# Tuning a minibinder against N-methyl-L-tryptophan oxidase

The binder covered a surface made mostly of loops, where a pair of serines and two arginines lay beside a patch of small nonpolar side chains. That surface belonged to N-methyl-L-tryptophan oxidase from the Terrabacteria group, and the sequence used may represent just one domain.

Target sequence: MTTTRTNVAVIGTGTMGSAIMWRLSERGIPAVGLEQFTPGHDRGSGHGESRIFRTAYHEDPAYVPMLRAALRGWRELGEQTGEPVLTMTGGLGIGPSTGVIVGGSLEAAKVHALTQEILDPAEFSARFPTQRLREGDTAIWEKDAGVIRPELAITGAVRRACELGASVRPESRVLGIEDGPGDTVLVRLDEEVIRADRVVVAAGAWIPGLLPEAQLPLTVERKILAWFPAADPTQFGPDRFPIFLRDSPEGTWYGFPTMDGKTVKIALHLGGRETDPDELDRVVHDEDTAPLRDLVRHYLPGLSSRPVRAAVCMYTNTPDGHFVIGNPLAYRNVTVVSACSGHGFKFAPVIGEIAADLSCGSTPEFPLELFDVNRFAD

Starting binder, 70 residues: MTYPEFFLTATKEELEEILEYLKENHLELYNEVVKEWDINDEADRKDMSFYLQFYLPMIEEIVDELIKRR

The two are predicted to dock like this:
Amino acid sequence: MTTTRTNVAVIGTGTMGSAIMWRLSERGIPAVGLEQFTPGHDRGSGHGESRIFRTAYHEDPAYVPMLRAALRGWRELGEQTGEPVLTMTGGLGIGPSTGVIVGGSLEAAKVHALTQEILDPAEFSARFPTQRLREGDTAIWEKDAGVIRPELAITGAVRRACELGASVRPESRVLGIEDGPGDTVLVRLDEEVIRADRVVVAAGAWIPGLLPEAQLPLTVERKILAWFPAADPTQFGPDRFPIFLRDSPEGTWYGFPTMDGKTVKIALHLGGRETDPDELDRVVHDEDTAPLRDLVRHYLPGLSSRPVRAAVCMYTNTPDGHFVIGNPLAYRNVTVVSACSGHGFKFAPVIGEIAADLSCGSTPEFPLELFDVNRFAD
Amino acid sequence: MTYPEFFLTATKEELEEILEYLKENHLELYNEVVKEWDINDEADRKDMSFYLQFYLPMIEEIVDELIKRR
């Protein structure tokens, strides 16, 4: 049995773990990252070509200050890596004026004095001819929105962390986490123990198995992504077809400009099946894409309604839809980060800073009461 | 005539020829397309045409021939 000593071990190097390693390394605290797969893999929630960045946050206005910091963080990552991690397109919210998307976005914008354009139907049709507006829907526009490239973001953050002294161990499944001598933490692998001063657990859907005493009620939801061919791809570029979220009778759904110059990615936010992350059905079945095909047929002229590509991804959900960030009472020198529930990716740079603060015993810039890791006890 | 222009304006007869080419050369794609769309329906023809454009590398030979006939 080999014992390796480190200051900080980060378990999981997906979306949040990669950002945590990057931010620690920027502080001169290069971590050892332990990843059961490879960085940028498609086994978690950090794949699929594209993720939405947006600012007028319909989920809860409390997130908006963090989104301003996250935007700076995405730009920093892009500059440090030389990769087009974030592309600003602006963003559309479409639906009933009092509904989740439009009403919630306008409320957040009012709270934080963010600029929103409300588009009348003629204005909308002239600017966005490949979006069909329902009678009675309201369309709103915000400029501080765009597309994040998740594979570039994750691999870029890991690479940058390693340039600054961090190391990543792929295909390294953590079997257990225990108290160690002198207030250290023991991270057990198959034939090795890592003795760390601090551990950050950012293992997504696998967190409850690693930290059973934290009693985190995380569930995993199977989600479908599909790519639809464009008749004229020039009408679906980032300058003409921004990211959008729509609130329709069929559910809440979203889409992106073309990233490959041929197809447009669409996804339904509504109603995935609860699943086990180690037994996720990664085969896309015809019925999985049927709702998305109907949405494209009804609302997105200029696309074929049959996808040429589809993929399975997962959401890791909390019961209230808010993140988990903090130090669970049951463990010493362990920080947990589970920031998903379908809306966490865009926060990675700021959540990385928060986790780095907690690992160093510093007070984060943003209040964490909403994310209290111990809020589910009892 | 450009390929996008061809697919935007493809006739029922031209699509039938493309389907026959697929039946002989790319049976799996042929079966997929005929299961999904009714070639006698105008909206389905437009949708089918946009879909087939994505597979242009597989059908370029017959599409080039049809463009020549225009």
């Amino acid at each position: 049995m080999t014992t390796t000593r480190t200051n900080v071990a980060v378990i999981g190097t997906g979306t949040m773990g990669s950002a945590i390693m990057w931010r620690l390394s920027e502080r001169g605290i290069p971590a050892v990252g332990l990843e059961q797969f490879t960085p940028g893999h498609d086994r978690g929630s950090g794949h699929g070509e594209s993720r939405i960045f947006r600012t007028a946050y319909h989920e809860d206005p409390a997130y908006v200050p963090m989104l301003r910091a996250a935007l700076r963080g995405w730009r920093e990552l892009g500059e440090q890596t030389g990769e087009p991690v974030l592309t600003m397109t602006g963003g559309l919210g479409i639906g009933p004026s009092t509904g989740v998307i439009v009403g919630g976005s306008l409320e957040a914008a009012k709270v934080h004095a963010l600029t929103q354009e409300i588009l009348d139907p003629a204005e909308f049709s002239a600017r966005f001819p490949t979006q069909r507006l329902r009678e009675g829907d309201t369309a709103i526009w915000e400029k501080d929105a765009g597309v994040i490239r998740p594979e570039l973001a994750i691999t870029g953050a890991v690479r940058r962390a390693c340039e600054l002294g961090a190391s990543v161990r792929p295909e390294s499944r953590v079997l257990g986490i225990e108290d160690g001598p002198g207030d250290t933490v023991l991270v057990r692998l198959d034939e090795e123990v890592i003795r760390a001063d601090r551990v950050v657990v950012a293992a997504g859907a696998w967190i409850p198995g690693l930290l059973p005493e934290a009693q985190l009620p995380l569930t995993v939801e199977r989600k479908i992504l599909a790519w639809f061919p464009a008749a004229d791809p020039t009408q679906f570029g980032p300058d003409r077809f921004p990211i959008f979220l729509r609130d329709s009778p069929e559910g809440t759904w979203y889409g992106f400009p073309t990233m490959d110059g041929k197809t447009v990615k669409i996804a339904l936010h509504l109603g995935g099946r609860e699943t086990d992350p180690d037994e996720l059905d990664r085969v896309v079945h015809d019925e999985d894409t049927a709702p998305l095909r109907d949405l494209v047929r009804h609302y997105l002229p200029g696309l074929s309604s049959r996808p040429v590509r589809a993929a399975v991804c997962m959401y890791t959900n909390t019961p209230d839809g808010h993140f988990v960030i903090g130090n669970p009472l049951a463990y010493r020198n362990v920080t947990v980060v589970s920031a998903c529930s379908g809306h966490g990716f865009k926060f990675a740079p700021v959540i990385g800073e928060i986790a780095a603060d907690l690992s160093c015993g510093s007070t984060p810039e943003f209040p964490l009461e909403l994310f209290d890791v111990n809020r589910f006890a009892d | 005539m450009t390929y996008p222009e061809f697919f935007l304006t493809a006739t029922k007869e031209e699509l039938e020829e493309i389907l026959e080419y697929l039946k002989e050369n790319h049976l799996e794609l042929y079966n997929e397309v005929v299961k999904e769309w009714d070639i006698n329906d105008e909206a389905d023809r437009k949708d089918m045409s946009f879909y087939l454009q994505f597979y242009l590398p597989m059908i370029e030979e017959i599409v080039d021939e049809l463009i020549k006939r225009r």

All structures and changes in binding described here were computed, not measured. Each variant was made from, and compared with, the best design up to that point, called the incumbent.

## 1. E36K + F54L

In binder helix 3, Glu36 formed salt bridges with target Arg293 and Arg306. In helix 4, the binder's Phe54 rested against target Pro229, Lys262, Thr263 and Val308. The double edit was predicted to be very harmful, and no reliable binding arrangement emerged. Lysine probably repelled the arginines, while leucine may have covered less of the patch, but the two effects could not be separated.

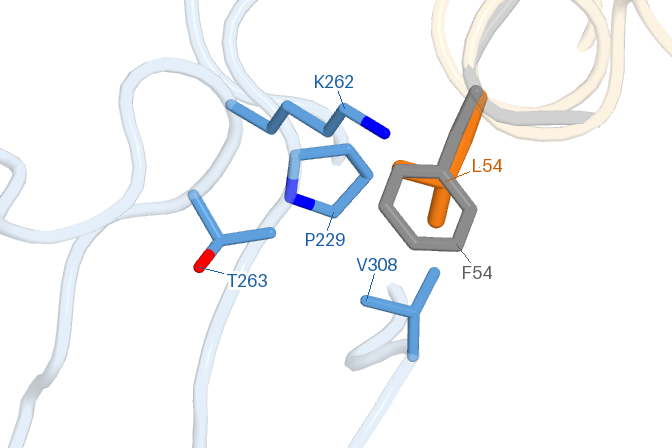
F54L is overlaid on the earlier design's pose, with the old side chain gray, the new one orange, and target Pro229, Lys262, Thr263 and Val308 blue. Here and below, any dashes link polar atoms that lie close in one sampled model; some don't hold up in repeat predictions, and the text doesn't count them.

## 2. D47Q + F50Y

Both edits fell in binder helix 4, where Asp47 hydrogen-bonded to target Ser304 and Ser305, and Phe50 lay against target Ala231, Gly302 and Ser304. The modelled interaction got weaker, and the binder's placement became uncertain. Glutamine, longer and uncharged, may have fitted the serines poorly, though this pair alone could not assign blame.

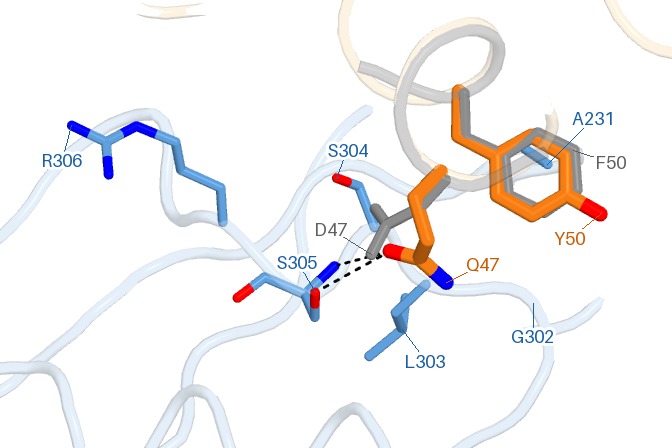
D47Q + F50Y is shown with target Ala231 and the loop from Gly302 to Arg306.

## 3. E32K + D47H

The binder's Glu32, in helix 3, made a salt bridge with target Arg306, while its Asp47 held the serine pair. This variant was predicted to bind far worse and could not be placed with confidence. Charge repulsion at the arginine and a bulky ring at the serines were both plausible causes.

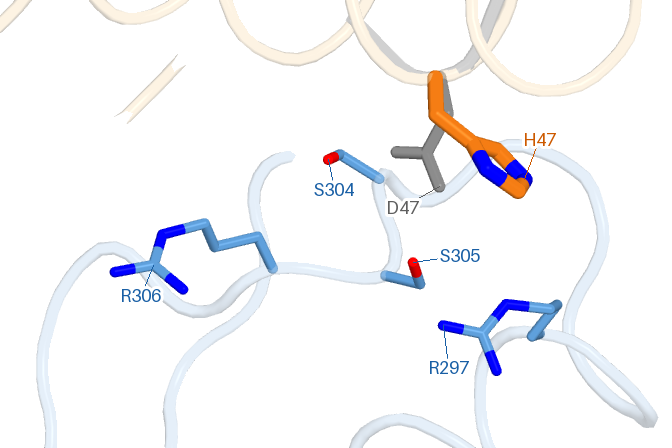
D47H is overlaid on the earlier pose near target Arg297, Ser304, Ser305 and Arg306.

## 4. W37D

Trp37, in a binder loop, leaned on target Arg306. Replacing it with aspartate made the modelled interaction much weaker, leaving no dependable pose. An acid beside an arginine might sound attractive, but the broad indole ring probably supplied packing that a small carboxylate could not. It may also have supported the binder's own fold.

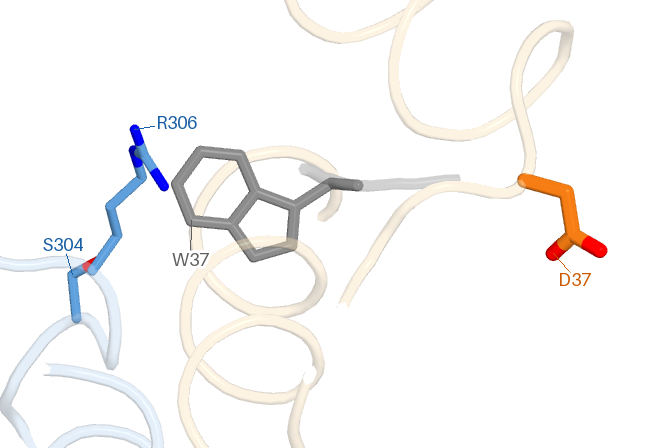
W37D is overlaid on the earlier pose beside target Ser304 and Arg306.

## 5. D47S

This edit changed only the binder's Asp47, whose hydrogen bonds reached target Ser304 and Ser305, including the latter's backbone. Predicted binding was far worse, with no trustworthy placement. Serine can form hydrogen bonds too, so the likely loss was the reach and charge of a carboxylate able to accept several at once.

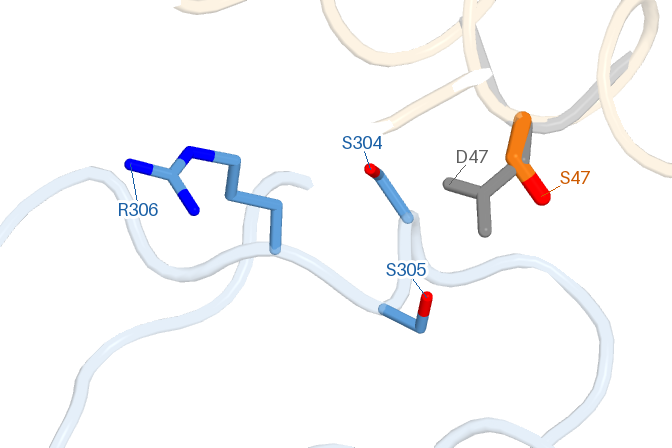
D47S is overlaid on the earlier pose with target Ser304, Ser305 and Arg306.

## 6. F54A

Alanine replaced the binder ring that spanned target Pro229, Lys262, Thr263 and Val308. The edit was predicted to be harmful. Ala54 reached only Pro229, and binder Tyr51 also lost its contact with target Ser304. A methyl group was presumably too small to cover this patch.

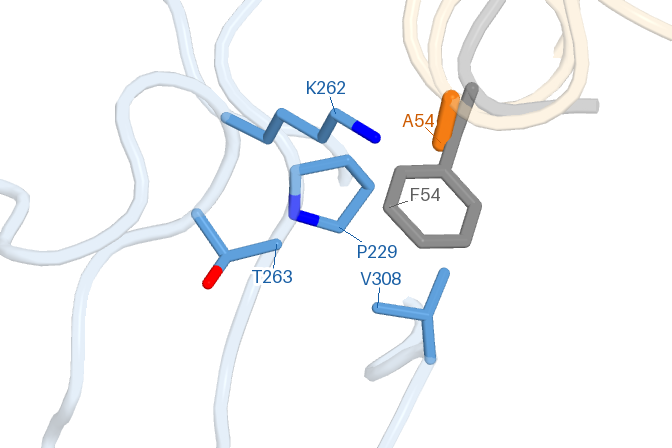
F54A is shown against target Pro229, Lys262, Thr263 and Val308.

## 7. F54Y

Here the binder's Phe54, lying across that same patch, received a hydroxyl group. The modelled interaction got much stronger, and this variant became the incumbent.

Tyr54 touched the same target residues as phenylalanine had, while binder Tyr51 again came away from target Ser304, so the contacts did not explain the gain. The hydroxyl may have suited the polar surroundings of target Lys262 and Thr263, although no new hydrogen bond appeared.

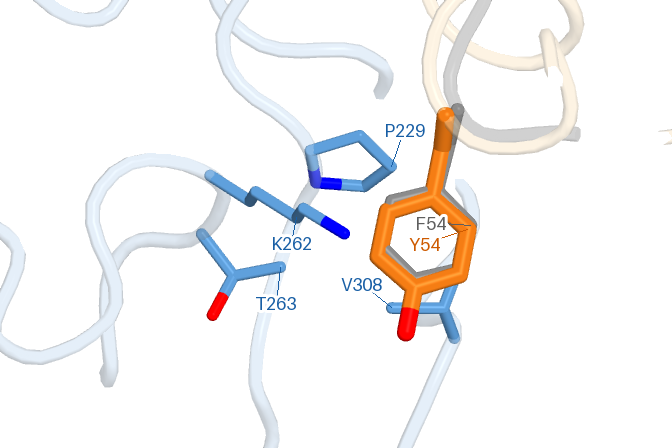
F54Y is shown against target Pro229, Lys262, Thr263 and Val308.

## 8. K46E

With F54Y carried forward, this edit reversed the charge of binder Lys46, a helix 4 residue with no lasting target contact. It was predicted to be harmless but brought no clear benefit, and was not kept. Glu46 did not engage the target either, which probably explained why its charge mattered so little.

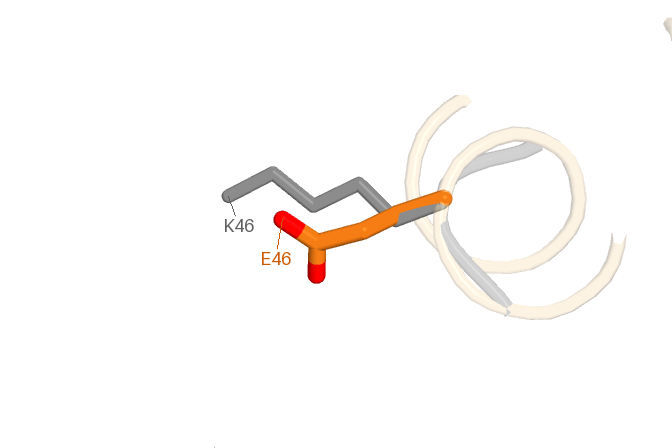
K46E is shown with no target residue close enough to draw.

## 9. Y3F + F50G

The binder's Tyr3, in helix 1, had no consistent partner, whereas its Phe50 covered target Ala231, Gly302 and Ser304. The variant was predicted to bind worse.

Phe3 and Gly50 only grazed the target. Binder Pro4 settled against target Ala231, and binder Asp44 and Asp47 gained salt bridges to target Arg297. However, Asp47 lost a hydrogen bond to target Ser304, and binder Glu32 lost its packing against target Arg306. The new contacts apparently did not make up for these losses and the missing ring, and glycine may also have loosened the helix. Neither edit was tested alone.

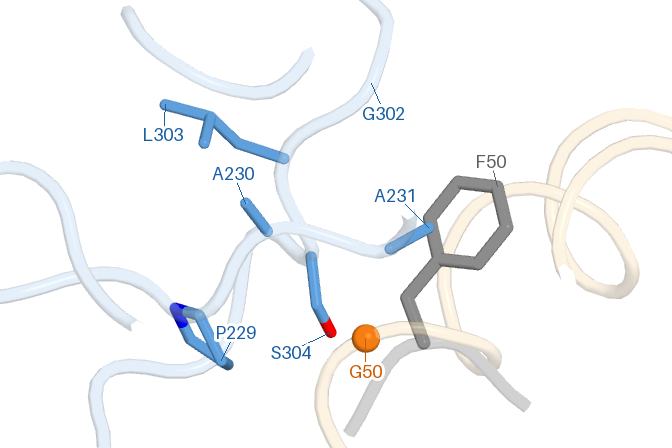
F50G is shown with target Pro229 to Ala231 and Gly302 to Ser304.

## 10. F50N + Y51L

Two neighbouring binder rings were replaced: Phe50, on target Ala231, Gly302 and Ser304, and Tyr51, on target Arg306 and Val308. The modelled interaction weakened sharply, and no convincing pose remained. Losing both rings probably stripped much of the packing surface from helix 4, though each edit's share was unknown.

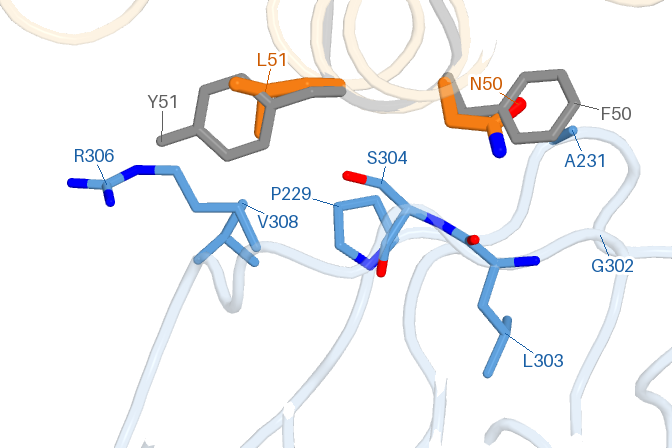
F50N + Y51L is overlaid on the earlier pose near target Ala231, Gly302, Ser304, Arg306 and Val308.

## 11. P4S + D47N

Pro4, in binder helix 1, merely brushed target Ala231, while binder Asp47 was bonded to the target's serine pair. Together the edits were predicted to be very harmful, and the binder's position was unresolved. Asparagine is close to aspartate in size but lacks its charge and swaps an acceptor for a donor. That seemed the likelier cause, given D47S, although P4S could have contributed.

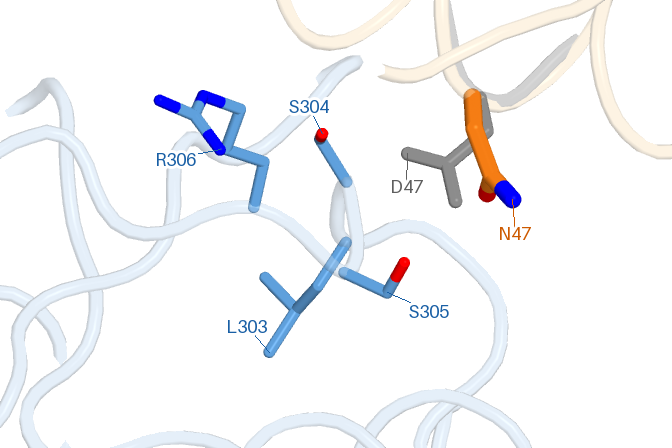
D47N is overlaid on the earlier pose beside target Leu303, Ser304, Ser305 and Arg306.

## 12. E32Y

Tyrosine took the place of binder Glu32, a salt-bridge partner of target Arg306. Binding was predicted to be worse. Tyr32 made only glancing contact with that arginine, and binder Glu36 stopped packing against it, though binder Tyr51 returned to target Ser304. A ring here was apparently no substitute for the negative charge.

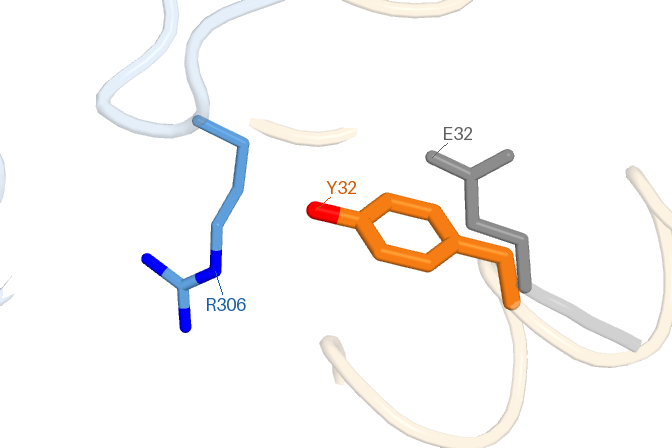
E32Y is shown next to target Arg306.

## 13. F50Y + Q53A

The binder's Phe50 sat on target Ala231, Gly302 and Ser304, and its Gln53, a helical turn away, hydrogen-bonded to the backbone of Ala231. This variant was predicted to bind far better and became the incumbent, adding both edits to F54Y.

Tyr50 kept the old ring's contacts and also reached target Leu303. Ala53 only skimmed target Ala230 and Ala231, and binder Tyr55 lost touch with target Val308. Broader ring packing may have helped, or the small, helix-favouring alanine may have let the surfaces settle together. Either way, the glutamine's hydrogen bond appeared dispensable in this setting.

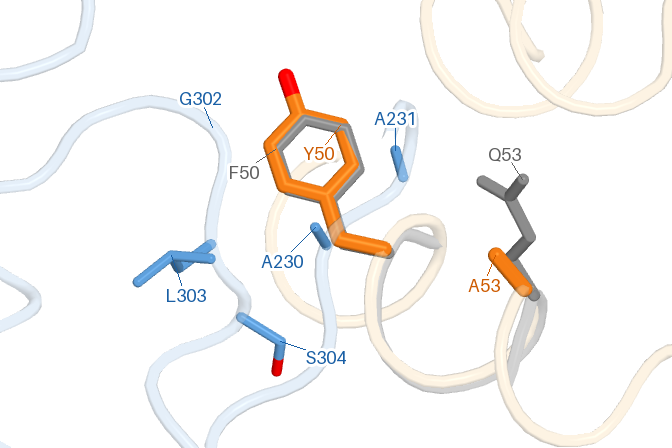
F50Y + Q53A is shown with target Ala230, Ala231, Gly302, Leu303 and Ser304.

## 14. Y50F + M58P

Binder Tyr50, touching target Ala231, Gly302, Leu303 and Ser304, reverted to phenylalanine, while proline replaced binder Met58, a helix 4 residue without a stable target contact. The modelled interaction was essentially unchanged, so the incumbent stayed.

Phe50 retained all those contacts, including Leu303, and Pro58 did not engage the target. This suggested that the hydroxyl at position 50 mattered little and that Q53A may have driven the previous gain, although the accompanying proline prevented a clean comparison.

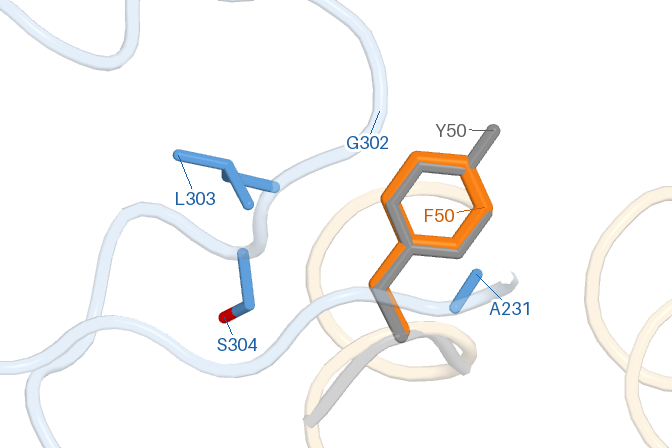
Y50F is shown with target Ala231, Gly302, Leu303 and Ser304.

## The resulting design and what this target favors

The best design was variant 13, carrying F50Y + Q53A + F54Y, and it was predicted to bind far better than the start.

Final sequence: MTYPEFFLTATKEELEEILEYLKENHLELYNEVVKEWDINDEADRKDMSYYLAYYLPMIEEIVDELIKRR

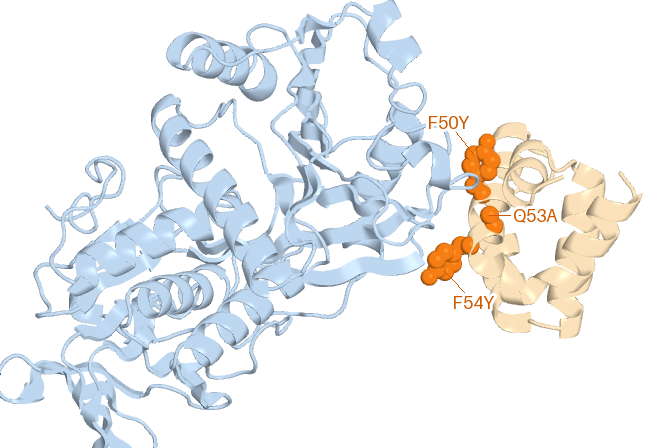
The whole final complex is shown with the target pale blue, the binder pale orange, and the side chains changed by F50Y + Q53A + F54Y as orange spheres.

The predictions favored aspartate at binder position 47, facing target Ser304 and Ser305, since every variant that replaced it fared worse. Around target Arg306 they favored acids at binder positions 32 and 36, the latter also reaching target Arg293, with tryptophan at 37. Binder Tyr51 also packed against and hydrogen-bonded to Arg306 in the final model. The evidence for positions 36 and 51 was less direct, because they were changed only in paired edits.

Along binder helix 4, the predictions favored tyrosine at 54 over the target's Pro229 and Val308 patch, either phenylalanine or tyrosine at 50, and probably a small residue at 53. Positions 46 and 58 tolerated the edits tried. The predictions argued against pointing positive charges at the target's arginines, disturbing the carboxylate at its serines, or trading the interface rings for smaller side chains.